The target is a carboxymuconolactone decarboxylase family protein from an unclassified Roseibium.

Target sequence: MTRIPVPEDGELDERTRDFISKLPDLNMVRMLARTGIAPEIYQSVSAIFNDDWFPALDREIMLFRTAHANNSPYEIGFHRAVYTFPEGLVDAILSDRLEQLDPWHRRLCEMCDEMAQKTELSPASVKELVDHYGGYNQATRAIFVMSWFNWLSRFADSTGVPLETAEQLAGVQSPTD

Starting binder sequence: SRERREALIEAGKAAVRSAERGENDGALRRFAARLREEDPEKYEVLPLLRFMSIAGLRYIVNQLMKDSQ

Folding the sequences together gives this model.
Amino acid sequence: MTRIPVPEDGELDERTRDFISKLPDLNMVRMLARTGIAPEIYQSVSAIFNDDWFPALDREIMLFRTAHANNSPYEIGFHRAVYTFPEGLVDAILSDRLEQLDPWHRRLCEMCDEMAQKTELSPASVKELVDHYGGYNQATRAIFVMSWFNWLSRFADSTGVPLETAEQLAGVQSPTD
Amino acid sequence: SRERREALIEAGKAAVRSAERGENDGALRRFAARLREEDPEKYEVLPLLRFMSIAGLRYIVNQLMKDSQ
Repeated sequence: MTRIPVPEDGELDERTRDFISKLPDLNMVRMLARTGIAPEIYQSVSAIFNDDWFPALDREIMLFRTAHANNSPYEIGFHRAVYTFPEGLVDAILSDRLEQLDPWHRRLCEMCDEMAQKTELSPASVKELVDHYGGYNQATRAIFVMSWFNWLSRFADSTGVPLETAEQLAGVQSPTD
Repeated sequence: SRERREALIEAGKAAVRSAERGENDGALRRFAARLREEDPEKYEVLPLLRFMSIAGLRYIVNQLMKDSQ
């Protein structure tokens, strides 16, 4: 049951409606719109994700594992519906079969568990991020990404964002050849 | 123009395939650059869509293909 209803356009001011009209019609987008600061939220977060040095696969692993560690049905359900990364990867992450992952991806999953459960990474985990991504700035961005996925899980679960309908998801399916 | 739009759609499909494979081969950067050349105001949100998984890339490419019909 949705704790906070997904908003209708009439509940949103003009700036917010204009902003989200440029995004896919997804329930999380509309729920974030209720805050009145969706443009600021998206602009801040997108600046971090516009850096091509951060591997997209690592980000998706962090997303799924963090959603799993927080038991977030929305984050798992939405991304599972649209996930097209290597076959079997998502299932391994969500079923705790982490030995099937390459060593670095397994460590990312363990770090996501650590952050979700203990609210911080150990100094050893931080050092691993520094060593792997190549510096303090890079490790700090990785920590931000992990932290952001915790934010998303907690926001979605607390508001009760409902899963998208098949019609909503049709617009975000992979284009055909 | 029709040729320009078709080239943009193909660049977008390449970016989607790269994202689906988890690769950092520059395809997204090249697609984003072409989109900003085409309509900087309309496509300002492309970076925002990236953090929502690949759904944002697919959405934009699907819209380009739809508008080209």

All structures and mutational effects described here were inferred by computational prediction, and none was measured.

## Mutant 1: R50L+R58D

Versus the starting design, R50L+R58D was predicted to be the weaker binder. Binder R50 had formed a salt bridge with target D52 and a hydrogen bond to the backbone of target F49. R58, in the binder's fourth helix, had hydrogen-bonded to target T84 and the backbone of V82 and V172, while lying along V172 to P175. Neither leucine nor aspartate offers arginine's long, positively charged donor group, so either could have done the damage. The mutant found no reliable placement, and the starting design remained the parent sequence.

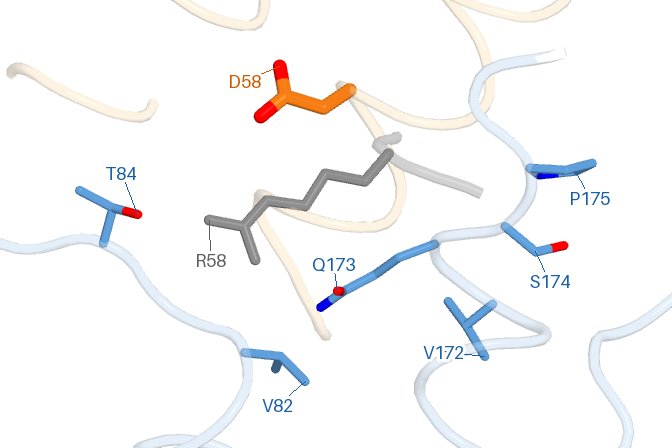
R58D beside target V82, T84 and V172 to P175, with the old side chain in gray, the new one in orange and target residues in blue. Dashes in these pictures mark polar contacts in a single prediction; the text goes by what most predictions agree on, which may be fewer bonds.

## Mutant 2: I54S

Relative to the parent sequence, I54S seemed to disfavor the modelled complex. Binder I54, in the fourth helix, had only grazed target V82 and T84, yet with serine the docking became uncertain. Such light contacts hardly explain the result; isoleucine may have supported the binder's own packing. I54 was retained.

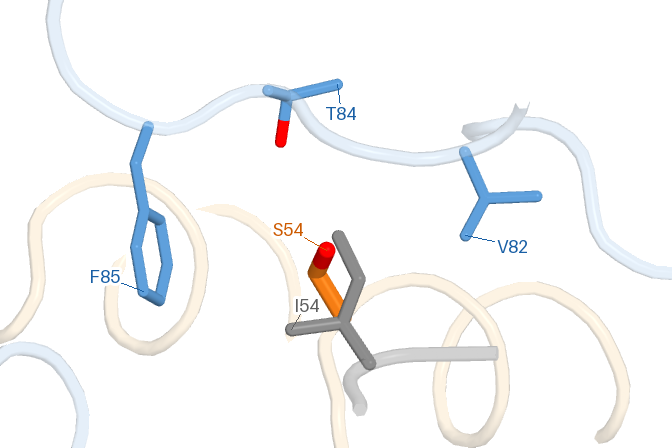
I54S laid onto the earlier design's pose, near target V82, T84 and F85.

## Mutant 3: E20Y+F51P

Predicted binding improved after E20Y+F51P. In the binder's first helix, tyrosine kept the glutamate's packing against target T84 and traded a hydrogen bond to S174 for one to the T84 backbone. In the third helix, F51 had reached target Y42, V45, F49 and W148, whereas the compact proline rested on target V45, S46 and F49. Binder S53 also gained a hydrogen bond to target E60, so the segment may have settled differently. Neither mutation could be credited alone, and both entered the parent sequence.

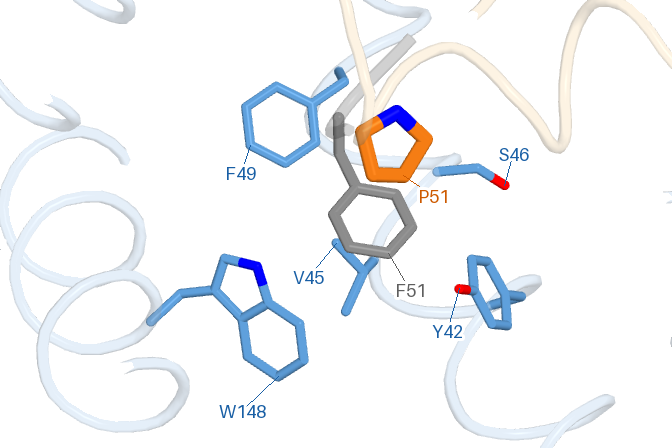
F51P among target Y42, V45, S46, F49 and W148.

## Mutant 4: Y20S+P51L

The computed binding outlook for Y20S+P51L was negative, with no dependable bound arrangement. Serine is much shorter than the tyrosine that had reached target T84, and leucine lacks the backbone restraint of the proline facing target V45, S46 and F49. Bulk alone seemed a poor explanation, since phenylalanine had been accommodated at binder position 51. The pair was dropped.

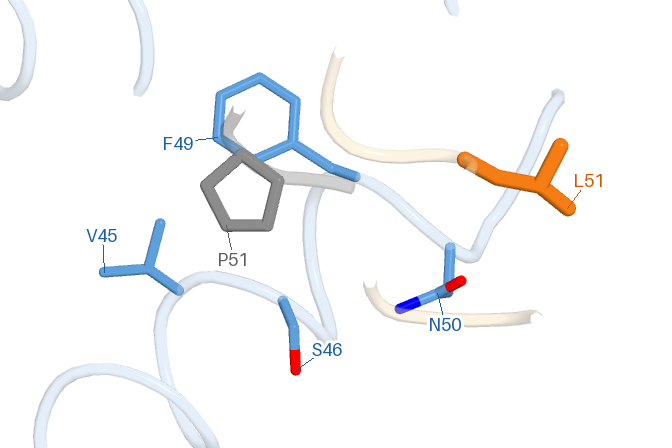
P51L superimposed on the earlier design's pose, beside target V45, S46, F49 and N50.

## Mutant 5: P47I

With P47I in place, predicted binding was much stronger than for the parent sequence. The proline, in the binder's third helix, had hydrogen-bonded through its backbone to target N50, while isoleucine merely brushed target S46. Farther away, binder Y59 gained a hydrogen bond to the backbone of target K22, and binder R50 moved away from the like charge of target R59.

The isoleucine's own contacts did not explain so large an effect. Replacing proline restores a backbone amide and may have let the helix seat its other side chains better. P47I was carried forward.

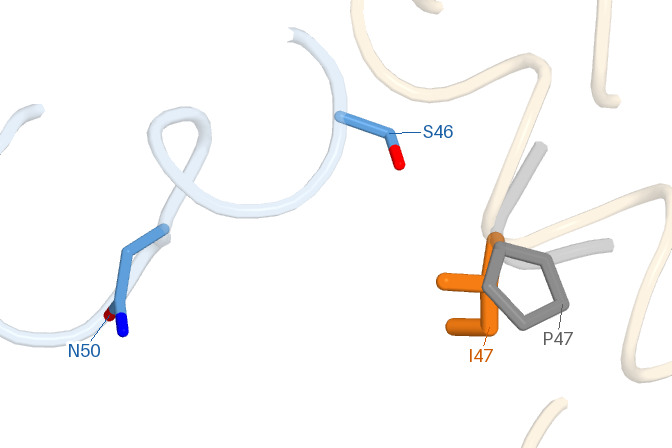
P47I next to target S46 and N50.

## Mutant 6: R50W+S53R

Versus the parent sequence, R50W+S53R was computed to be a far weaker binder, and it had no convincing pose. Binder R50 had lain against target F49 and hydrogen-bonded to its backbone. S53, in the loop between the third and fourth helices, had hydrogen-bonded to target E60 and touched Y83. Arginine might seem a natural partner for E60, but it may have been too large here, as might the rigid tryptophan at 50. Neither was kept.

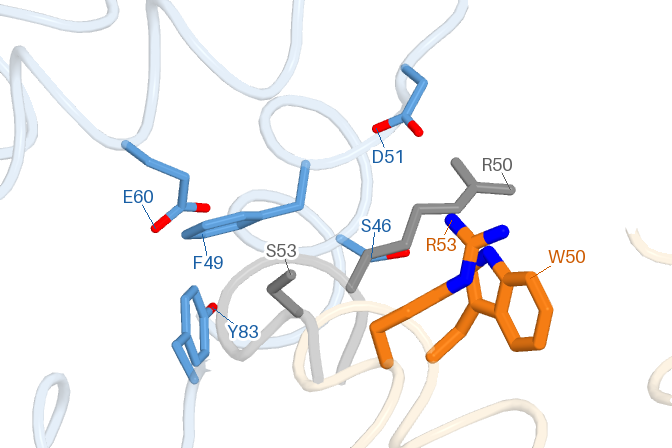
R50W and S53R with target S46, F49, D51, E60 and Y83.

## Mutant 7: L48V+Y59F

L48V+Y59F appeared to disfavor complex formation in the prediction. At binder position 48, the shorter valine still met target F19 and Y42 but no longer reached Q43. In the fourth helix, phenylalanine preserved the ring's packing on target L23 and P24 but, lacking a hydroxyl, lost the hydrogen bonds to the backbone of K22 and L23. That loss was a plausible cause, although the valine could have contributed. The parent sequence stood.

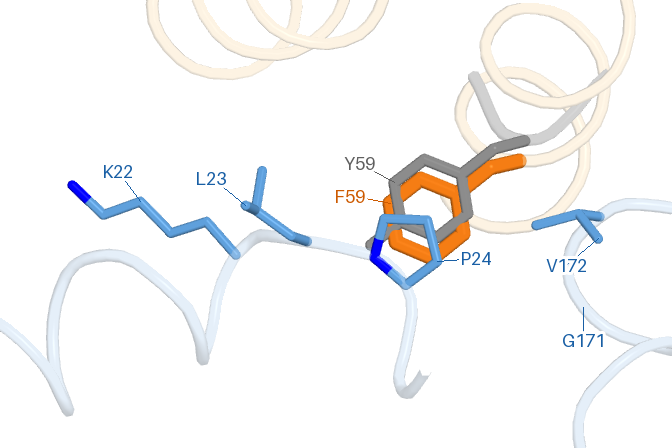
Y59F near target K22, L23, P24, G171 and V172.

## Mutant 8: V16T+R50H

Predicted binding fell sharply after V16T+R50H, and the binder could no longer be placed with confidence. Binder V16 had no persistent target contact in the parent sequence, which cast suspicion on R50H: histidine is shorter than arginine, mostly uncharged, and perhaps unable to reach the target F49 backbone. Threonine could still have unsettled the first helix. Both mutations were discarded.

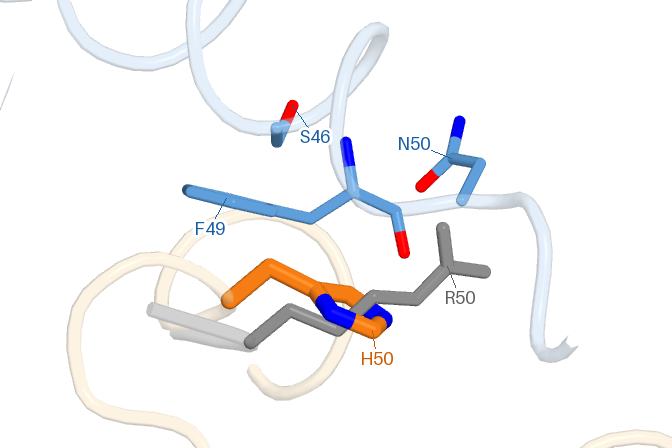
R50H beside target S46, F49 and N50.

## Mutant 9: Y20E+L46F

For Y20E+L46F, the modelled binding outlook was positive. Returning to glutamate at binder position 20 kept the packing on target T84 and restored the hydrogen bond to S174. Position 46, in the third helix, made no lasting target contact as either leucine or phenylalanine. Elsewhere, binder V16 regained target P175 and P51 regained target V45, though R50 lost its hydrogen bond to the target F49 backbone. The glutamate offered the more visible explanation, but an indirect effect of phenylalanine could not be excluded. This became the parent sequence.

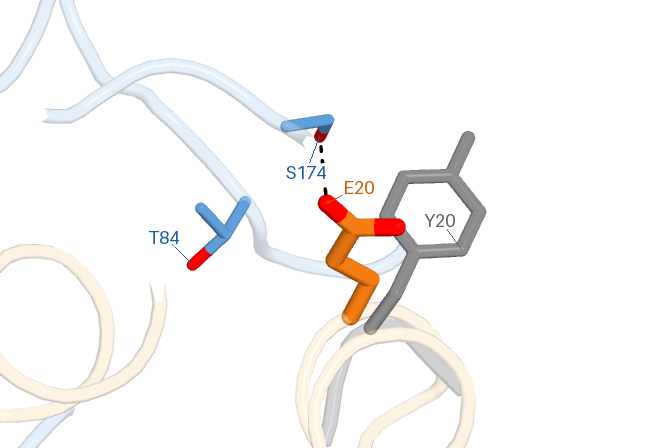
Y20E with target T84 and S174.

## Mutant 10: R21W+L49F

With R21W+L49F in place, binding was expected to be much weaker than for the parent sequence. Binder R21 had only skimmed target P86, and tryptophan made no stable contact. Binder L49 had packed against target L23 and P24, but phenylalanine kept only P24. Binder R50 also came off target F49, and S53 lost its hydrogen bond to target E60. The aromatic ring may have displaced this segment, though its effect was not isolated. The mutant was set aside.

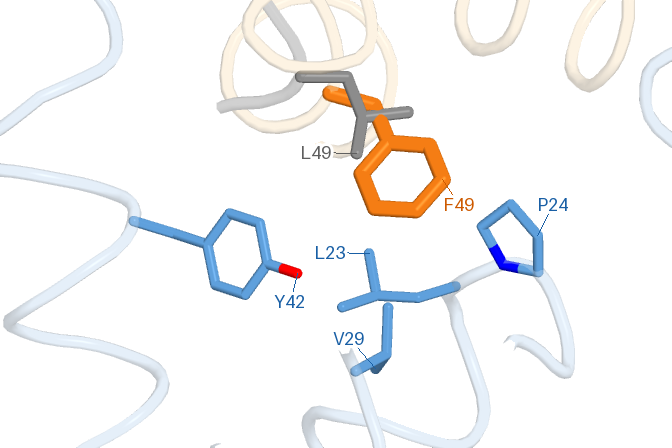
L49F among target L23, P24, V29 and Y42.

## Mutant 11: E6R

The E6R mutant was predicted to bind about as well as the parent sequence. Neither residue engaged the target from this early position in the binder's first helix, which probably explained why reversing the charge mattered so little. Binder I54 picked up a contact with target Y83 without apparent benefit, and E6 stayed.

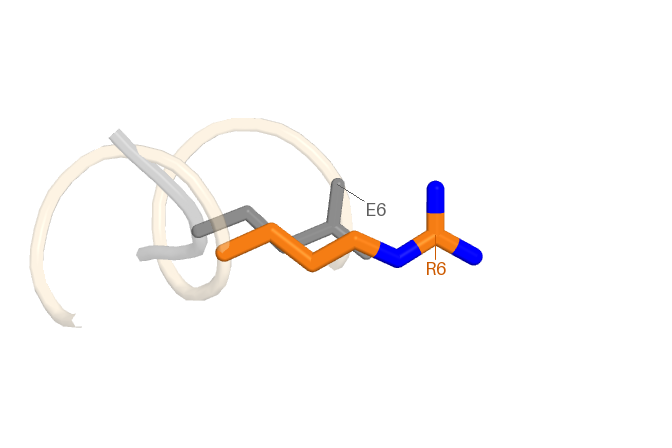
E6R, with no target residue close enough to be drawn.

## Mutant 12: I47M+Y59D

Relative to the parent sequence, I47M+Y59D strongly disfavored the computed complex, leaving its geometry unresolved. Binder I47 had made only glancing contact with target S46, whereas Y59 had packed along target K22 to P24 and hydrogen-bonded to the backbone there. Aspartate removed both ring and hydroxyl and put a charge against a largely nonpolar patch. That seemed the likelier cause, but position 47 had already proved influential despite little contact. Neither mutation was adopted.

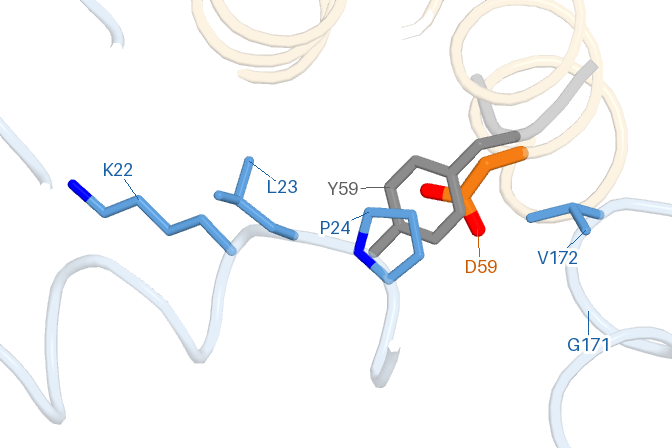
Y59D near target K22, L23, P24, G171 and V172.

## Mutant 13: E20I+N62S

Modelled binding was greatly reduced after E20I+N62S. Isoleucine at binder position 20 could not hydrogen-bond to target S174 and only brushed L57, T84 and P86. In the binder's fourth helix, N62 had hydrogen-bonded to the backbone of target G171 and Q173, and the shorter serine lost those bonds. Binder R58 also lost its bond to the target V172 backbone. Together, the mutations apparently loosened the hold on the target's C-terminal tail, and they were not kept.

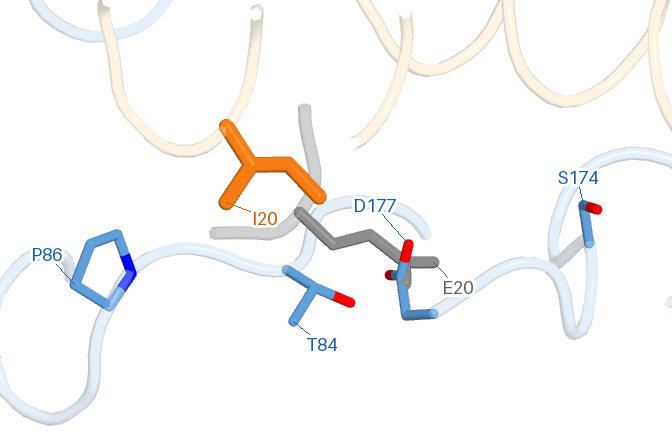
E20I with target T84, P86, S174 and D177.

## Mutant 14: E6R+R36A

The predicted binding outlook for E6R+R36A was neutral. Neither binder position had a sustained target contact before or after. Since E6R alone had made little difference, the second-helix arginine at 36 also looked dispensable. The parent sequence was unchanged.

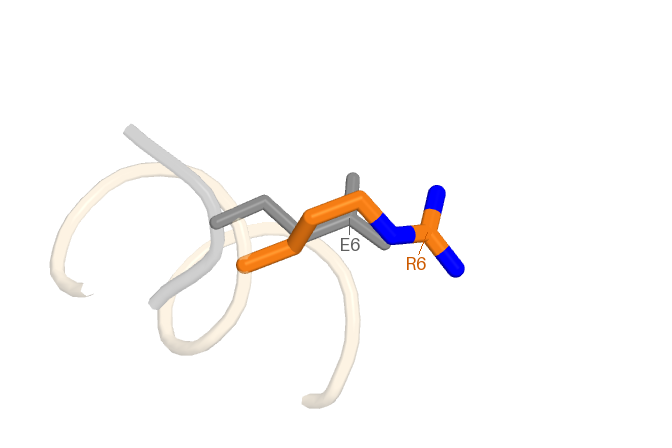
E6R, with no target residue within drawing range.

## Mutant 15: E20R+R29Y

With E20R+R29Y in place, computed binding was weaker than for the parent sequence. Arginine at binder position 20 formed a salt bridge with target D177 but gave up T84 and S174. In the binder's second helix, tyrosine lost R29's salt bridge to target D52 and found no steady replacement. The new ion pair apparently did not repay these losses, and the pair of mutations was dropped.

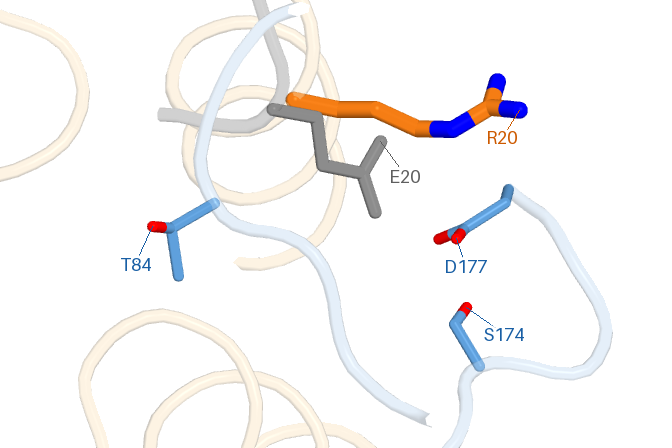
E20R beside target T84, S174 and D177.

## Mutant 16: K13L+L48I

Versus the parent sequence, K13L+L48I was predicted to be an equally good binder. Binder K13 had hovered near target T176 and D177, while leucine packed against P175. Isoleucine at binder position 48 kept target F19 and Y42 but lost Q43, as valine had. Either both mutations were mild or their effects cancelled, and neither was carried forward.

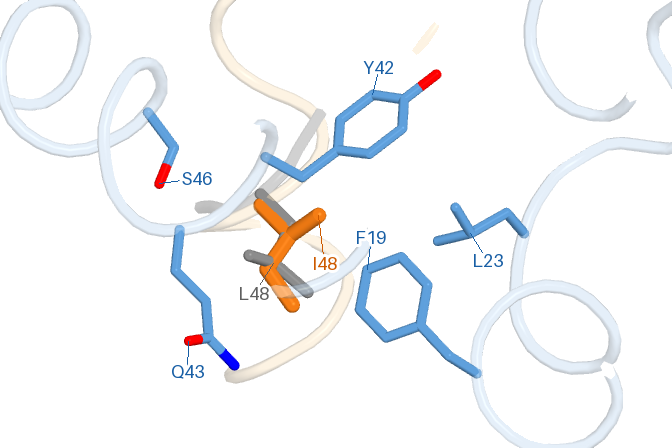
L48I among target F19, L23, Y42, Q43 and S46.

## The resulting design

Mutant 9 was the best overall, with a confidently modelled interface and far better predicted binding than the starting design. With position 20 back to glutamate, it differed from the start only by L46F+P47I+F51P.

Final binder sequence: SRERREALIEAGKAAVRSAERGENDGALRRFAARLREEDPEKYEVFILLRPMSIAGLRYIVNQLMKDSQ

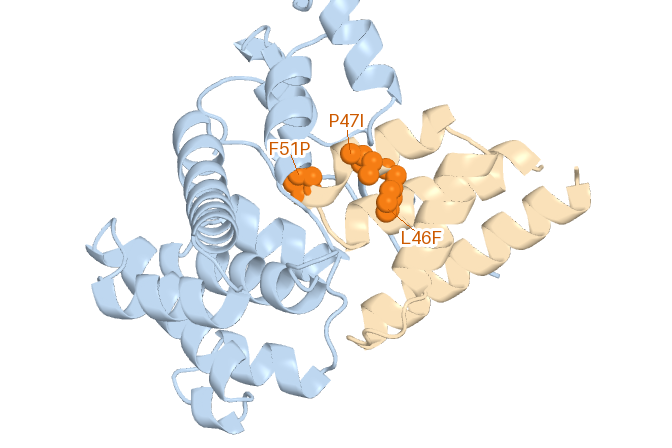
The final complex, with the target in pale blue, the binder in pale orange and the side chains that differ from the start as orange spheres.

## What this target wants

The predictions favored a largely nonpolar third helix on the binder, with leucine or isoleucine at 48 against target F19 and Y42, leucine at 49 against target L23 and P24, and proline at 51 against target V45, S46 and F49. Isoleucine was strongly preferred to proline at 47, the only gain traced to a single mutation.

Around this patch, they favored side chains that supply hydrogen bonds or charge pairs. Binder Y59 met the target K22 and L23 backbone, while E20, R58 and N62 held the target's tail from G171 to S174. The small S53 reached target E60, R29 paired with target D52, and R50 lay on target F49 and paired with D51. Evidence for these preferences came from double mutants, so their individual weights remained uncertain.

The predictions argued against replacing binder R50, since every mutant that did so lost a reliable pose, and against serine at 54. More tentatively, they disfavored extra bulk at 49 or 53 and the loss of hydrogen-bonding reach at 20, 58, 59 or 62. Binder positions 6 and 36 tolerated the changes tried, but with no predicted gain.